# Side-chain replacements in a nanobody against an Asgard zinc ribbon protein

The surface covered by the starting nanobody is a patch of aromatic and aliphatic side chains on the target's helices, bordered by loops and the end of the chain. The target is a zinc ribbon domain-containing protein from the Asgard group, possibly one domain of it. All structures and outcomes below are structural-model predictions, plausible but untested by experiment.

Target sequence: MDCPVCGRPIIENGEYCKYHDEANSNLYSSYEEWKKALPISWIEYLIEVEERKETGKWVKELIEYFRTIKSL

Starting nanobody: QVQLVESGGGLVQAGGSLRLSCAASGRTSDIFSVGWFRQAPGKEREIVGAINIDPGSTYYADSVRGRVTISRDYAQNTVYLQMNSLKPEDTAVYYCAAISAYSTDTDFREENFAYWGQGTQVTVSS

Folding the sequences together gives this model.
């Protein structure tokens, strides 16, 4: 199976390649920390993270992928 | 608008297994997580477990840990509750519910679930 974001092989029992899997985990963990500091929704969080210069390219690729997918 | 419809309930013998389905339709991108709740006669509704849609992490209540599995099928917009080793005390109406991606509180508490299905009856006989 190929990573839906970039086409690299996916990790065992995963949805993404190792790079996007790590980025996805970091994105979600960071959201948990942001929620401790302010009342922010997932949607608002993704917008804020995407706009930051320091956000890495793999995270930005994931956010763009989330916008283009149509799934549960 | 998000619509949730449960199916798969029914009568099953103690020790048996059953898989419930929660089909989502409408603006399914508005779903952050899906939870399964149950309400037995004369009892308060309680969480059984939940799944964050991305990255797919799950939570299970202690009363069902080890006996249930929550999984998802992106292509079908469906979340499943697989229940094994069923006991008479698992008899209840089972509901699926969802937390909105626009919510600022995503803890798995009943008040945080904005969308609810109508429920499906599960009856476990001895």

Numbering is sequential along each chain, not by an antibody scheme. CDR1 meets the target's Tyr31, Trp42 and Leu72, CDR2 lies near its Glu15 and Tyr28, and CDR3 runs along its Pro39 to Ile43. Replaced residues always belong to the binder. Each mutant is made from the running best and compared with it.

## 1. A101H + Y102E

In CDR3, Ala101 forms backbone hydrogen bonds with the target's Trp42 and Ile43, and both it and Tyr102 rest against Ile43. The mutant is a poorer predicted binder. The model cannot place it reliably, perhaps because polar side chains suit this hydrophobic spot badly.

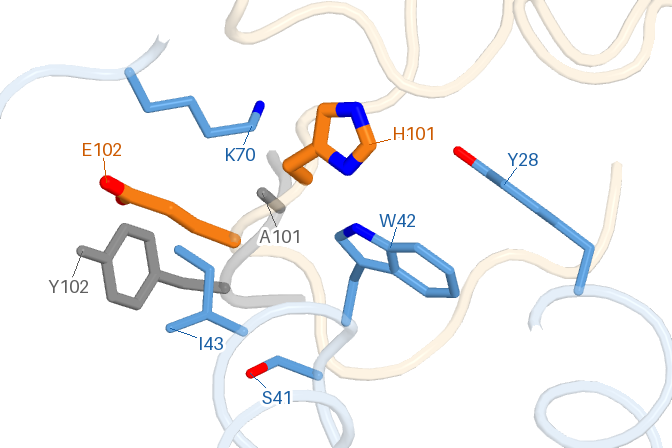
A101H + Y102E near target Trp42 and Ile43, with old side chains gray, new ones orange and target residues blue. In every panel, a dashed line is a polar contact in that particular model; some don't hold up in repeat predictions, and the text doesn't count them.

## 2. T28H

Thr28 of CDR1 only grazes the target's Leu72. Predicted affinity is essentially unchanged, and the starting design stays. Histidine brushes target Ser71 instead, which suggests a peripheral position. Elsewhere, the binder's Asn52 loses its hydrogen bond to target Tyr28, while its Asp54 settles against that ring.

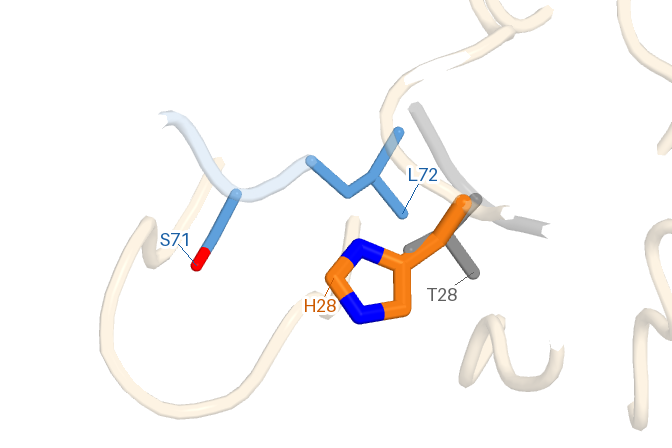
T28H beside target Ser71 and Leu72.

## 3. F32P + N52Y + T106D

Phe32 of CDR1 lies against the target's Tyr31 and Trp42. Asn52 of CDR2 hydrogen-bonds to target Tyr28, and Thr106 of CDR3 to target Lys35. Predicted affinity falls, and no dependable complex emerges. Losing the phenylalanine ring is a plausible cause, though the replacements cannot be separated.

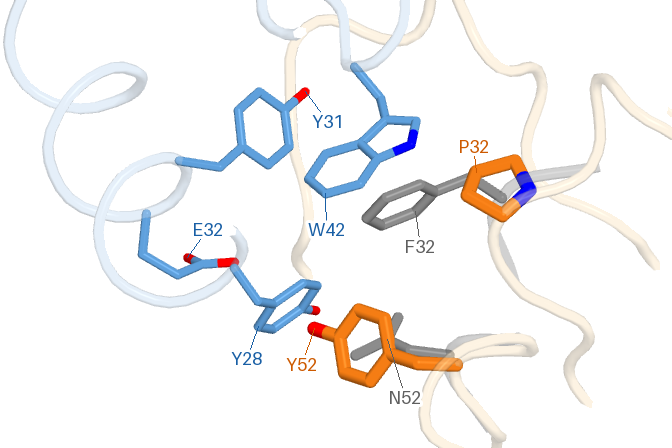
F32P + N52Y, laid onto the earlier pose, with target Tyr28, Tyr31 and Trp42.

## 4. F32L

Here Phe32 alone changes, at its contact with target Tyr31 and Trp42. The mutant is expected to be a weaker binder, and its position on the target is uncertain. Since leucine is also hydrophobic, the site probably needs the size and flat face of a ring.

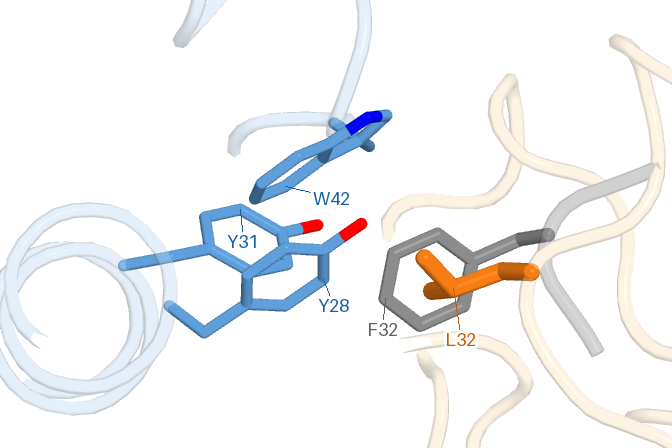
F32L among target Tyr28, Tyr31 and Trp42.

## 5. P55R + T106I

Pro55 of CDR2 leans on the target's Tyr28, while Thr106 hydrogen-bonds to its Lys35. The pair gives a poorer predicted binder with no settled placement. Arginine may crowd the tyrosine, and isoleucine lacks threonine's hydroxyl, so either could be responsible.

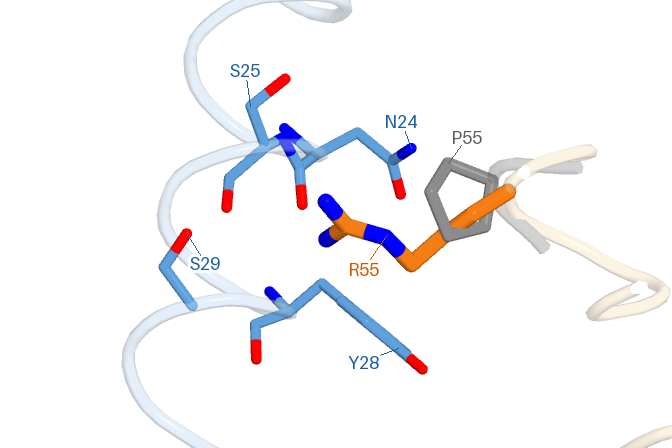
P55R, laid onto the earlier pose, near target Asn24 and Tyr28.

## 6. Y102F + T106F

Tyr102 contacts target Ile43, and Thr106 reaches target Lys35. With phenylalanine at both positions, predicted affinity falls and the binding mode becomes unclear. Each replacement removes a hydroxyl, but only the threonine's had an identified partner across the interface, making it the likelier loss.

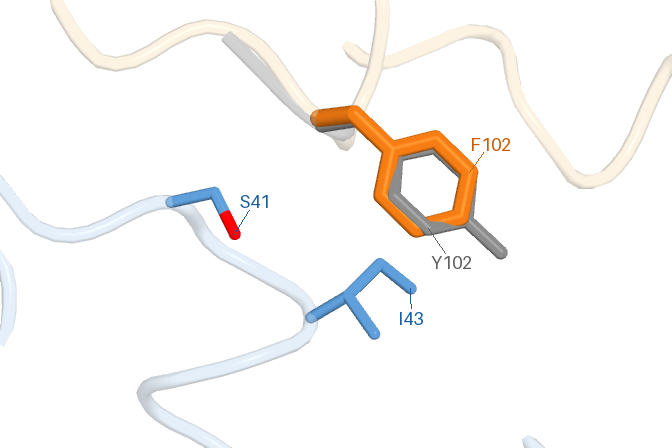
Y102F, laid onto the earlier pose, beside target Ser41 and Ile43.

## 7. I31G + D54A + P55F

Ile31 of CDR1 touches the target's Leu72. Asp54 of CDR2 hydrogen-bonds to target Tyr16 and contacts Phe66, close to the like-charged Glu15, while Pro55 meets target Tyr28. A weaker binder is expected, with no reliable arrangement of the chains. Any relief of charge repulsion may be outweighed by lost packing at 31 or added bulk at 55.

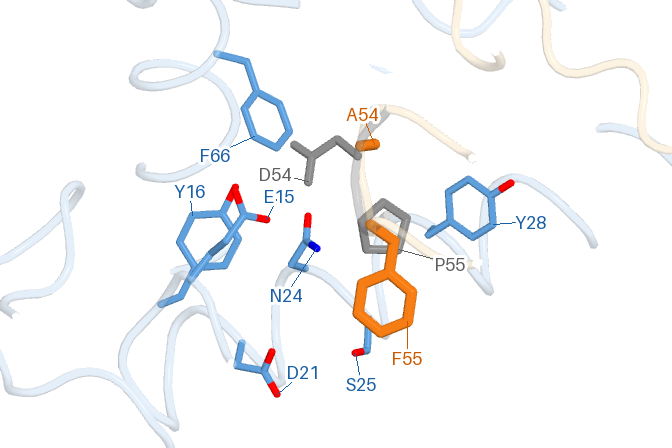
D54A + P55F, laid onto the earlier pose, near target Glu15, Tyr16, Tyr28 and Phe66.

## 8. A101V

Ala101 pairs its backbone with target Trp42 and Ile43, but packs only against Ile43. The mutant is a better predicted binder and becomes the running best.

Valine keeps the backbone bonds and packs against Trp42 as well. Its extra methyl groups probably bury more hydrophobic surface, and its branching suits an extended backbone. The gain comes despite the binder's Asn52, Tyr74 and Asn77 losing hydrogen bonds to the target's Tyr28, Glu15 and Leu72, respectively. The binder's Asp54 now rests on target Tyr28.

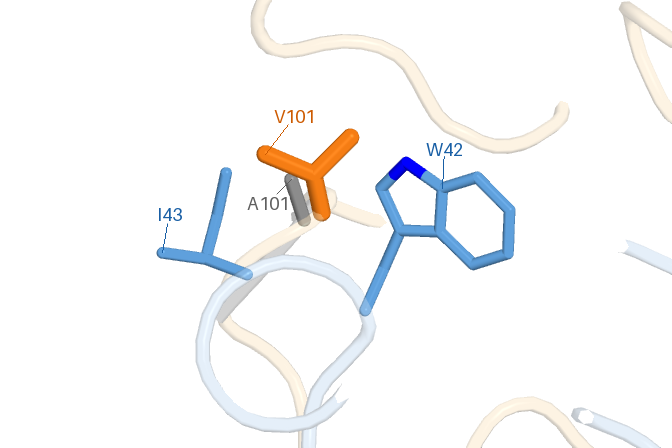
A101V against target Trp42 and Ile43.

## 9. D54G

In the running best, Asp54 hydrogen-bonds to target Asn24 and lies against Tyr28, still near Glu15. Predicted affinity rises, and the replacement is kept. Glycine makes only light contact with those target residues. Removing one carboxylate from beside another seems worth more than the lost contacts, and glycine may also let the loop turn more easily.

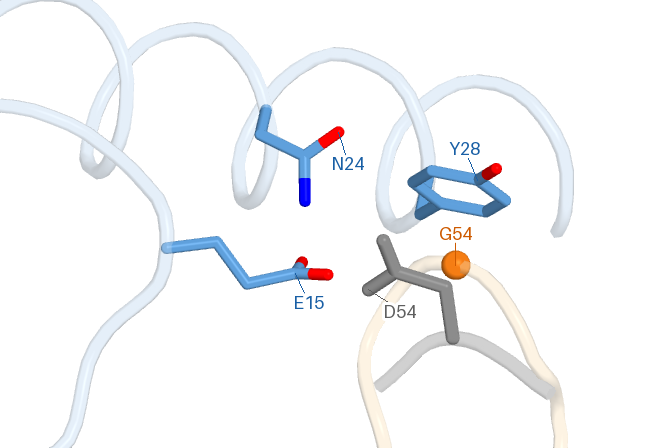
D54G near target Glu15, Asn24 and Tyr28.

## 10. G54Y + Y102F + S103G

Gly54 skims the target's Glu15, Asn24 and Tyr28. In CDR3, Tyr102 rests on target Ile43, and Ser103 lightly touches target Tyr31 and Ile40 to Trp42. This is a much poorer predicted binder, which the model cannot position with confidence. Tyrosine may not fit at 54, or glycine may loosen CDR3. Y102F, shared with mutant 6, also remains a suspect.

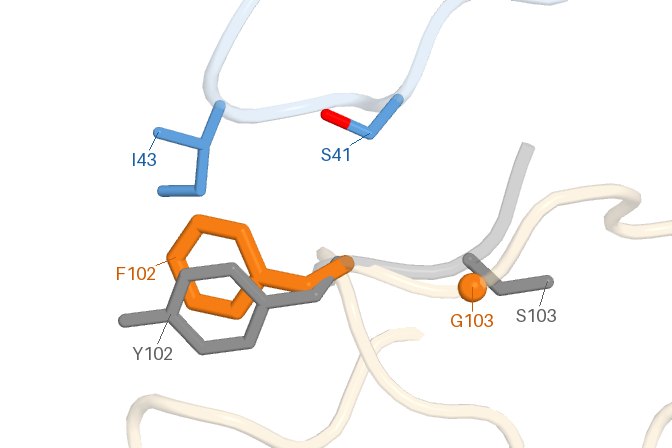
Y102F + S103G, laid onto the earlier pose, beside target Ser41 and Ile43.

## 11. P55I

Pro55, which lies against target Tyr28, is replaced on its own. Predicted affinity falls sharply, and no trustworthy complex results. Hydrophobicity is evidently not enough here: a branched side chain may be too large, or may disfavor the shape of the CDR2 turn.

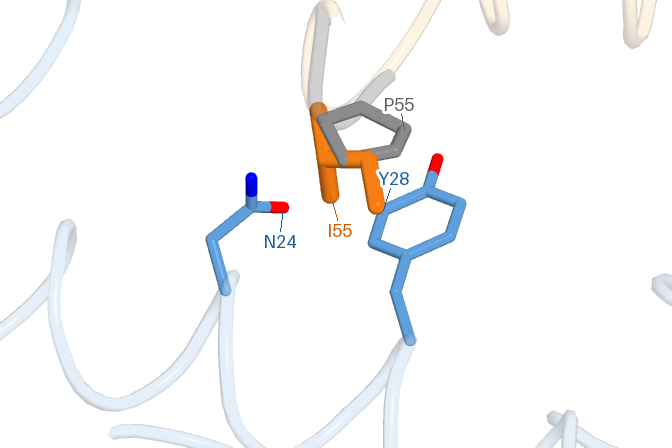
P55I, laid onto the earlier pose, near target Asn24 and Tyr28.

## 12. F32Y + Y102H + T106G

Phe32 now nestles among the target's Tyr28, Tyr31 and Trp42, while Tyr102 contacts its Ile43 and Thr106 bonds to its Lys35. The mutant is expected to be a far weaker binder, of uncertain orientation. Possible costs include a buried hydroxyl at 32, a more polar ring at 102 and a missing hydrogen bond at 106.

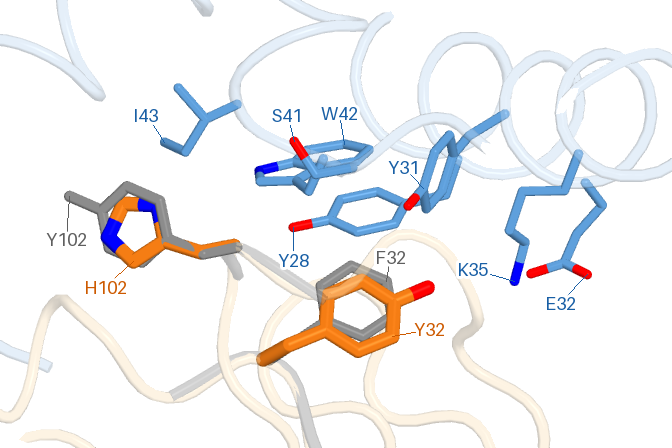
F32Y + Y102H, laid onto the earlier pose, with target Tyr28, Tyr31, Trp42 and Ile43.

## 13. P55N

Pro55 again changes alone at its contact with target Tyr28. The result is a far poorer predicted binder with no well-defined placement. That polar asparagine fares like nonpolar isoleucine suggests that size or backbone shape matters more here than polarity.

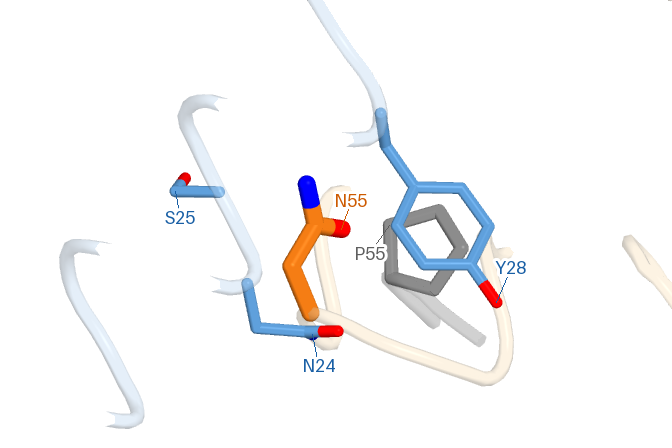
P55N near target Asn24, Ser25 and Tyr28.

## 14. S29E + T104A

Ser29 of CDR1 grazes the target's Ser71, and Thr104 of CDR3 covers its Pro39, Ile40 and Ser41. Predicted affinity falls, so neither replacement is kept. Glutamate only brushes target Lys70 and Ser71, forming no salt bridge, and alanine retains just the Pro39 contact. In this setting, packing seems to be lost without compensation.

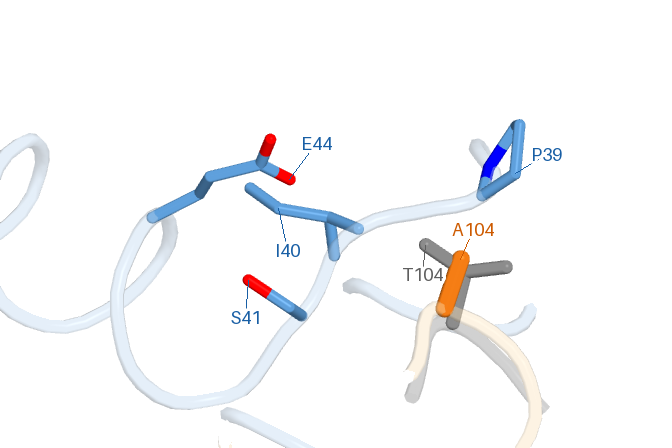
T104A beside target Pro39, Ile40 and Ser41.

## 15. F32T + P55G + Y102R

These replacements remove Phe32 from the target's aromatic cluster, Pro55 from its Tyr28 and Tyr102 from its Ile43. A much weaker binder is expected, and the model finds no convincing complex. Given the result with leucine, threonine at 32 could suffice to explain this, so little can be inferred about the other two.

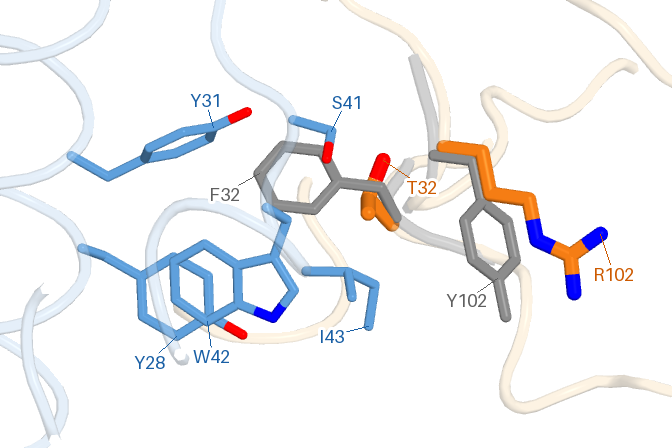
F32T + Y102R, laid onto the earlier pose, with target Tyr31, Trp42 and Ile43.

## 16. N52I + P55G

Asn52 by now has no persistent target contact, whereas Pro55 still rests on target Tyr28. The combination is a better predicted binder and becomes the running best.

Ile52 packs against Tyr28, while Gly55 only skims that ring and target Asn24. Isoleucine plausibly takes over the hydrophobic contact, with glycine leaving room and accommodating the turn, although neither is tested alone. The binder's Arg72 also regains a salt bridge to target Glu15, and its Thr104 loses contact with target Ser41.

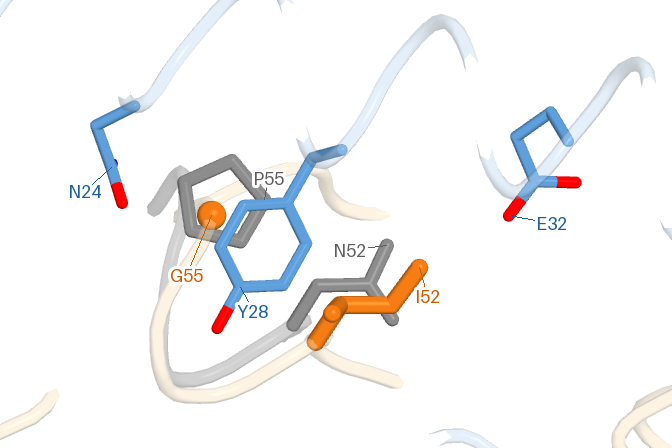
N52I + P55G near target Asn24, Tyr28 and Glu32.

## 17. Y102Q + S103A + T104P

Along CDR3, Tyr102 meets target Ile43, Ser103 grazes target Tyr31 and Ile40 to Trp42, and Thr104 lies on target Pro39 and Ile40. Predicted affinity falls steeply, leaving the binding mode unresolved. Glutamine gives up the ring, and proline restricts the backbone and removes its amide hydrogen. Either might unseat this stretch.

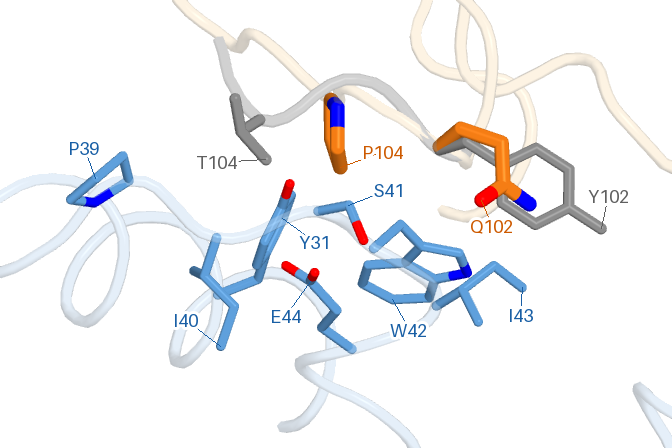
Y102Q + T104P, laid onto the earlier pose, along target Pro39 to Ile43.

## 18. T28W + S29E + T104A

The binder's Thr28 has no lasting target contact, Ser29 now touches target Lys70, and Thr104 packs against target Pro39 and Ile40. The mutant is expected to be a stronger binder, and all three replacements are carried forward.

Trp28 makes no persistent contact either, Glu29 lies against Lys70, and Ala104 forms a backbone hydrogen bond with Ile40. The binder also gains hydrogen bonds from Arg27 to the target's Ser71 backbone and from Thr106 to target Tyr31. Its Asp107 forms a salt bridge with target Lys35, while the bridge from Arg72 to target Glu15 is lost.

CDR3 may sit closer with the smaller residue at 104. Yet S29E + T104A lowered predicted affinity in mutant 14, so the difference presumably involves Trp28, the altered CDR2, or both. The contacts do not reveal a role for the tryptophan.

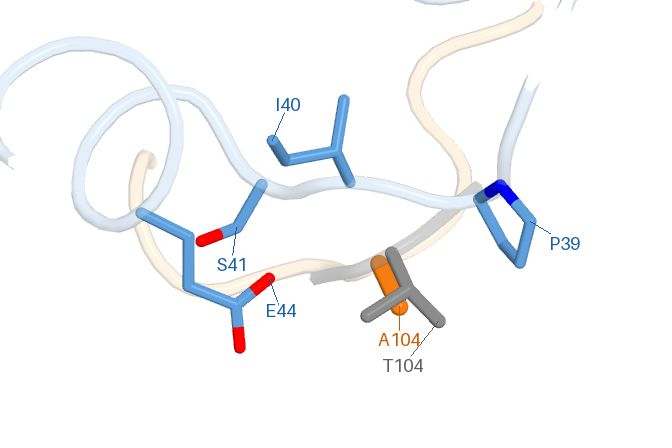
T104A beside target Pro39, Ile40 and Ser41.

## 19. F32D + Y102D + S103T

Phe32 sits among the target's Tyr28, Tyr31 and Trp42, Tyr102 rests on its Ile43, and Ser103 brushes its Ile40 to Trp42. The mutant is a far poorer predicted binder and cannot be placed reliably. Trading two rings for carboxylates probably both removes packing and forces charge against nonpolar surface.

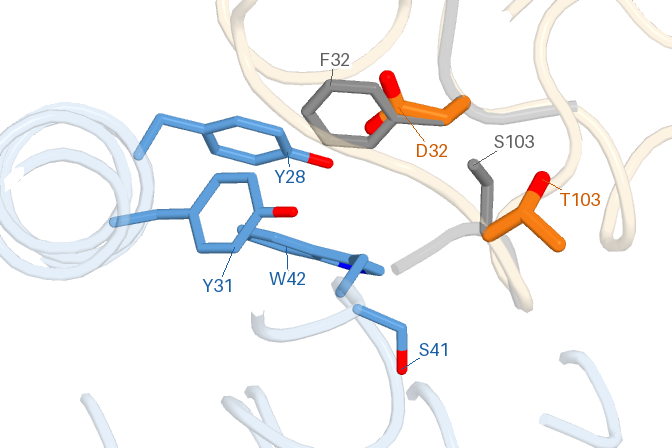
F32D + S103T, laid onto the earlier pose, with target Tyr28, Tyr31, Ser41 and Trp42.

## The final design

Mutant 18 is the overall best, carrying T28W + S29E + N52I + D54G + P55G + A101V + T104A. It is a far better predicted binder than the start, with a confidently modelled interface.

Final sequence: QVQLVESGGGLVQAGGSLRLSCAASGRWEDIFSVGWFRQAPGKEREIVGAIIIGGGSTYYADSVRGRVTISRDYAQNTVYLQMNSLKPEDTAVYYCAAISVYSADTDFREENFAYWGQGTQVTVSS

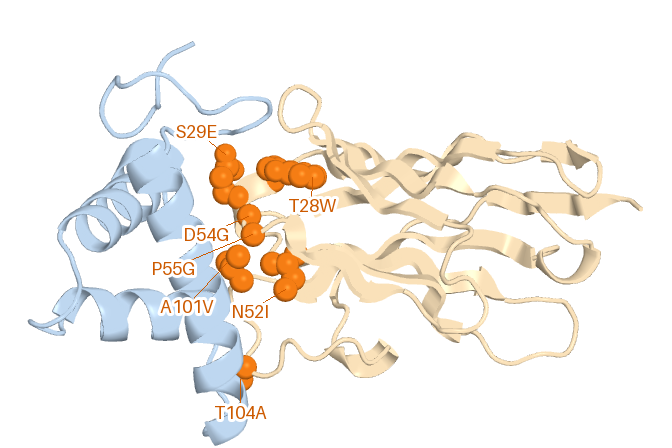
The whole final complex, with the target pale blue, the binder pale orange and side chains that differ from the start as orange spheres.

## What the target wants from a binder

The predictions favor a hydrophobic core on the target's Tyr28, Tyr31, Trp42 and Ile43. The binder supplies phenylalanine at 32, isoleucine at 52, tyrosine at 102 and a small branched residue, valine, at 101. Backbone hydrogen bonds from binder positions 101 and 104 fasten CDR3 along target Ile40 to Ile43.

In CDR2, the predictions favor glycine at 54, whose backbone finally bonds to target Asn24, and either proline at 55 or glycine paired with Ile52. At the rim they favor a hydroxyl at 106 and an acid at 107, both facing target Lys35. Every mutant that changed Tyr102, Ser103 or Thr106 lost predicted affinity, but none changed them singly, so the case for keeping them is less direct.

The features to avoid are loss of the ring at 32, an acid at 54 beside target Glu15, larger side chains at 55 and, more tentatively, charge against target Trp42 and Ile43. Glu29 and Ala104 are favored only conditionally, since their predicted value depends on the rest of the binder.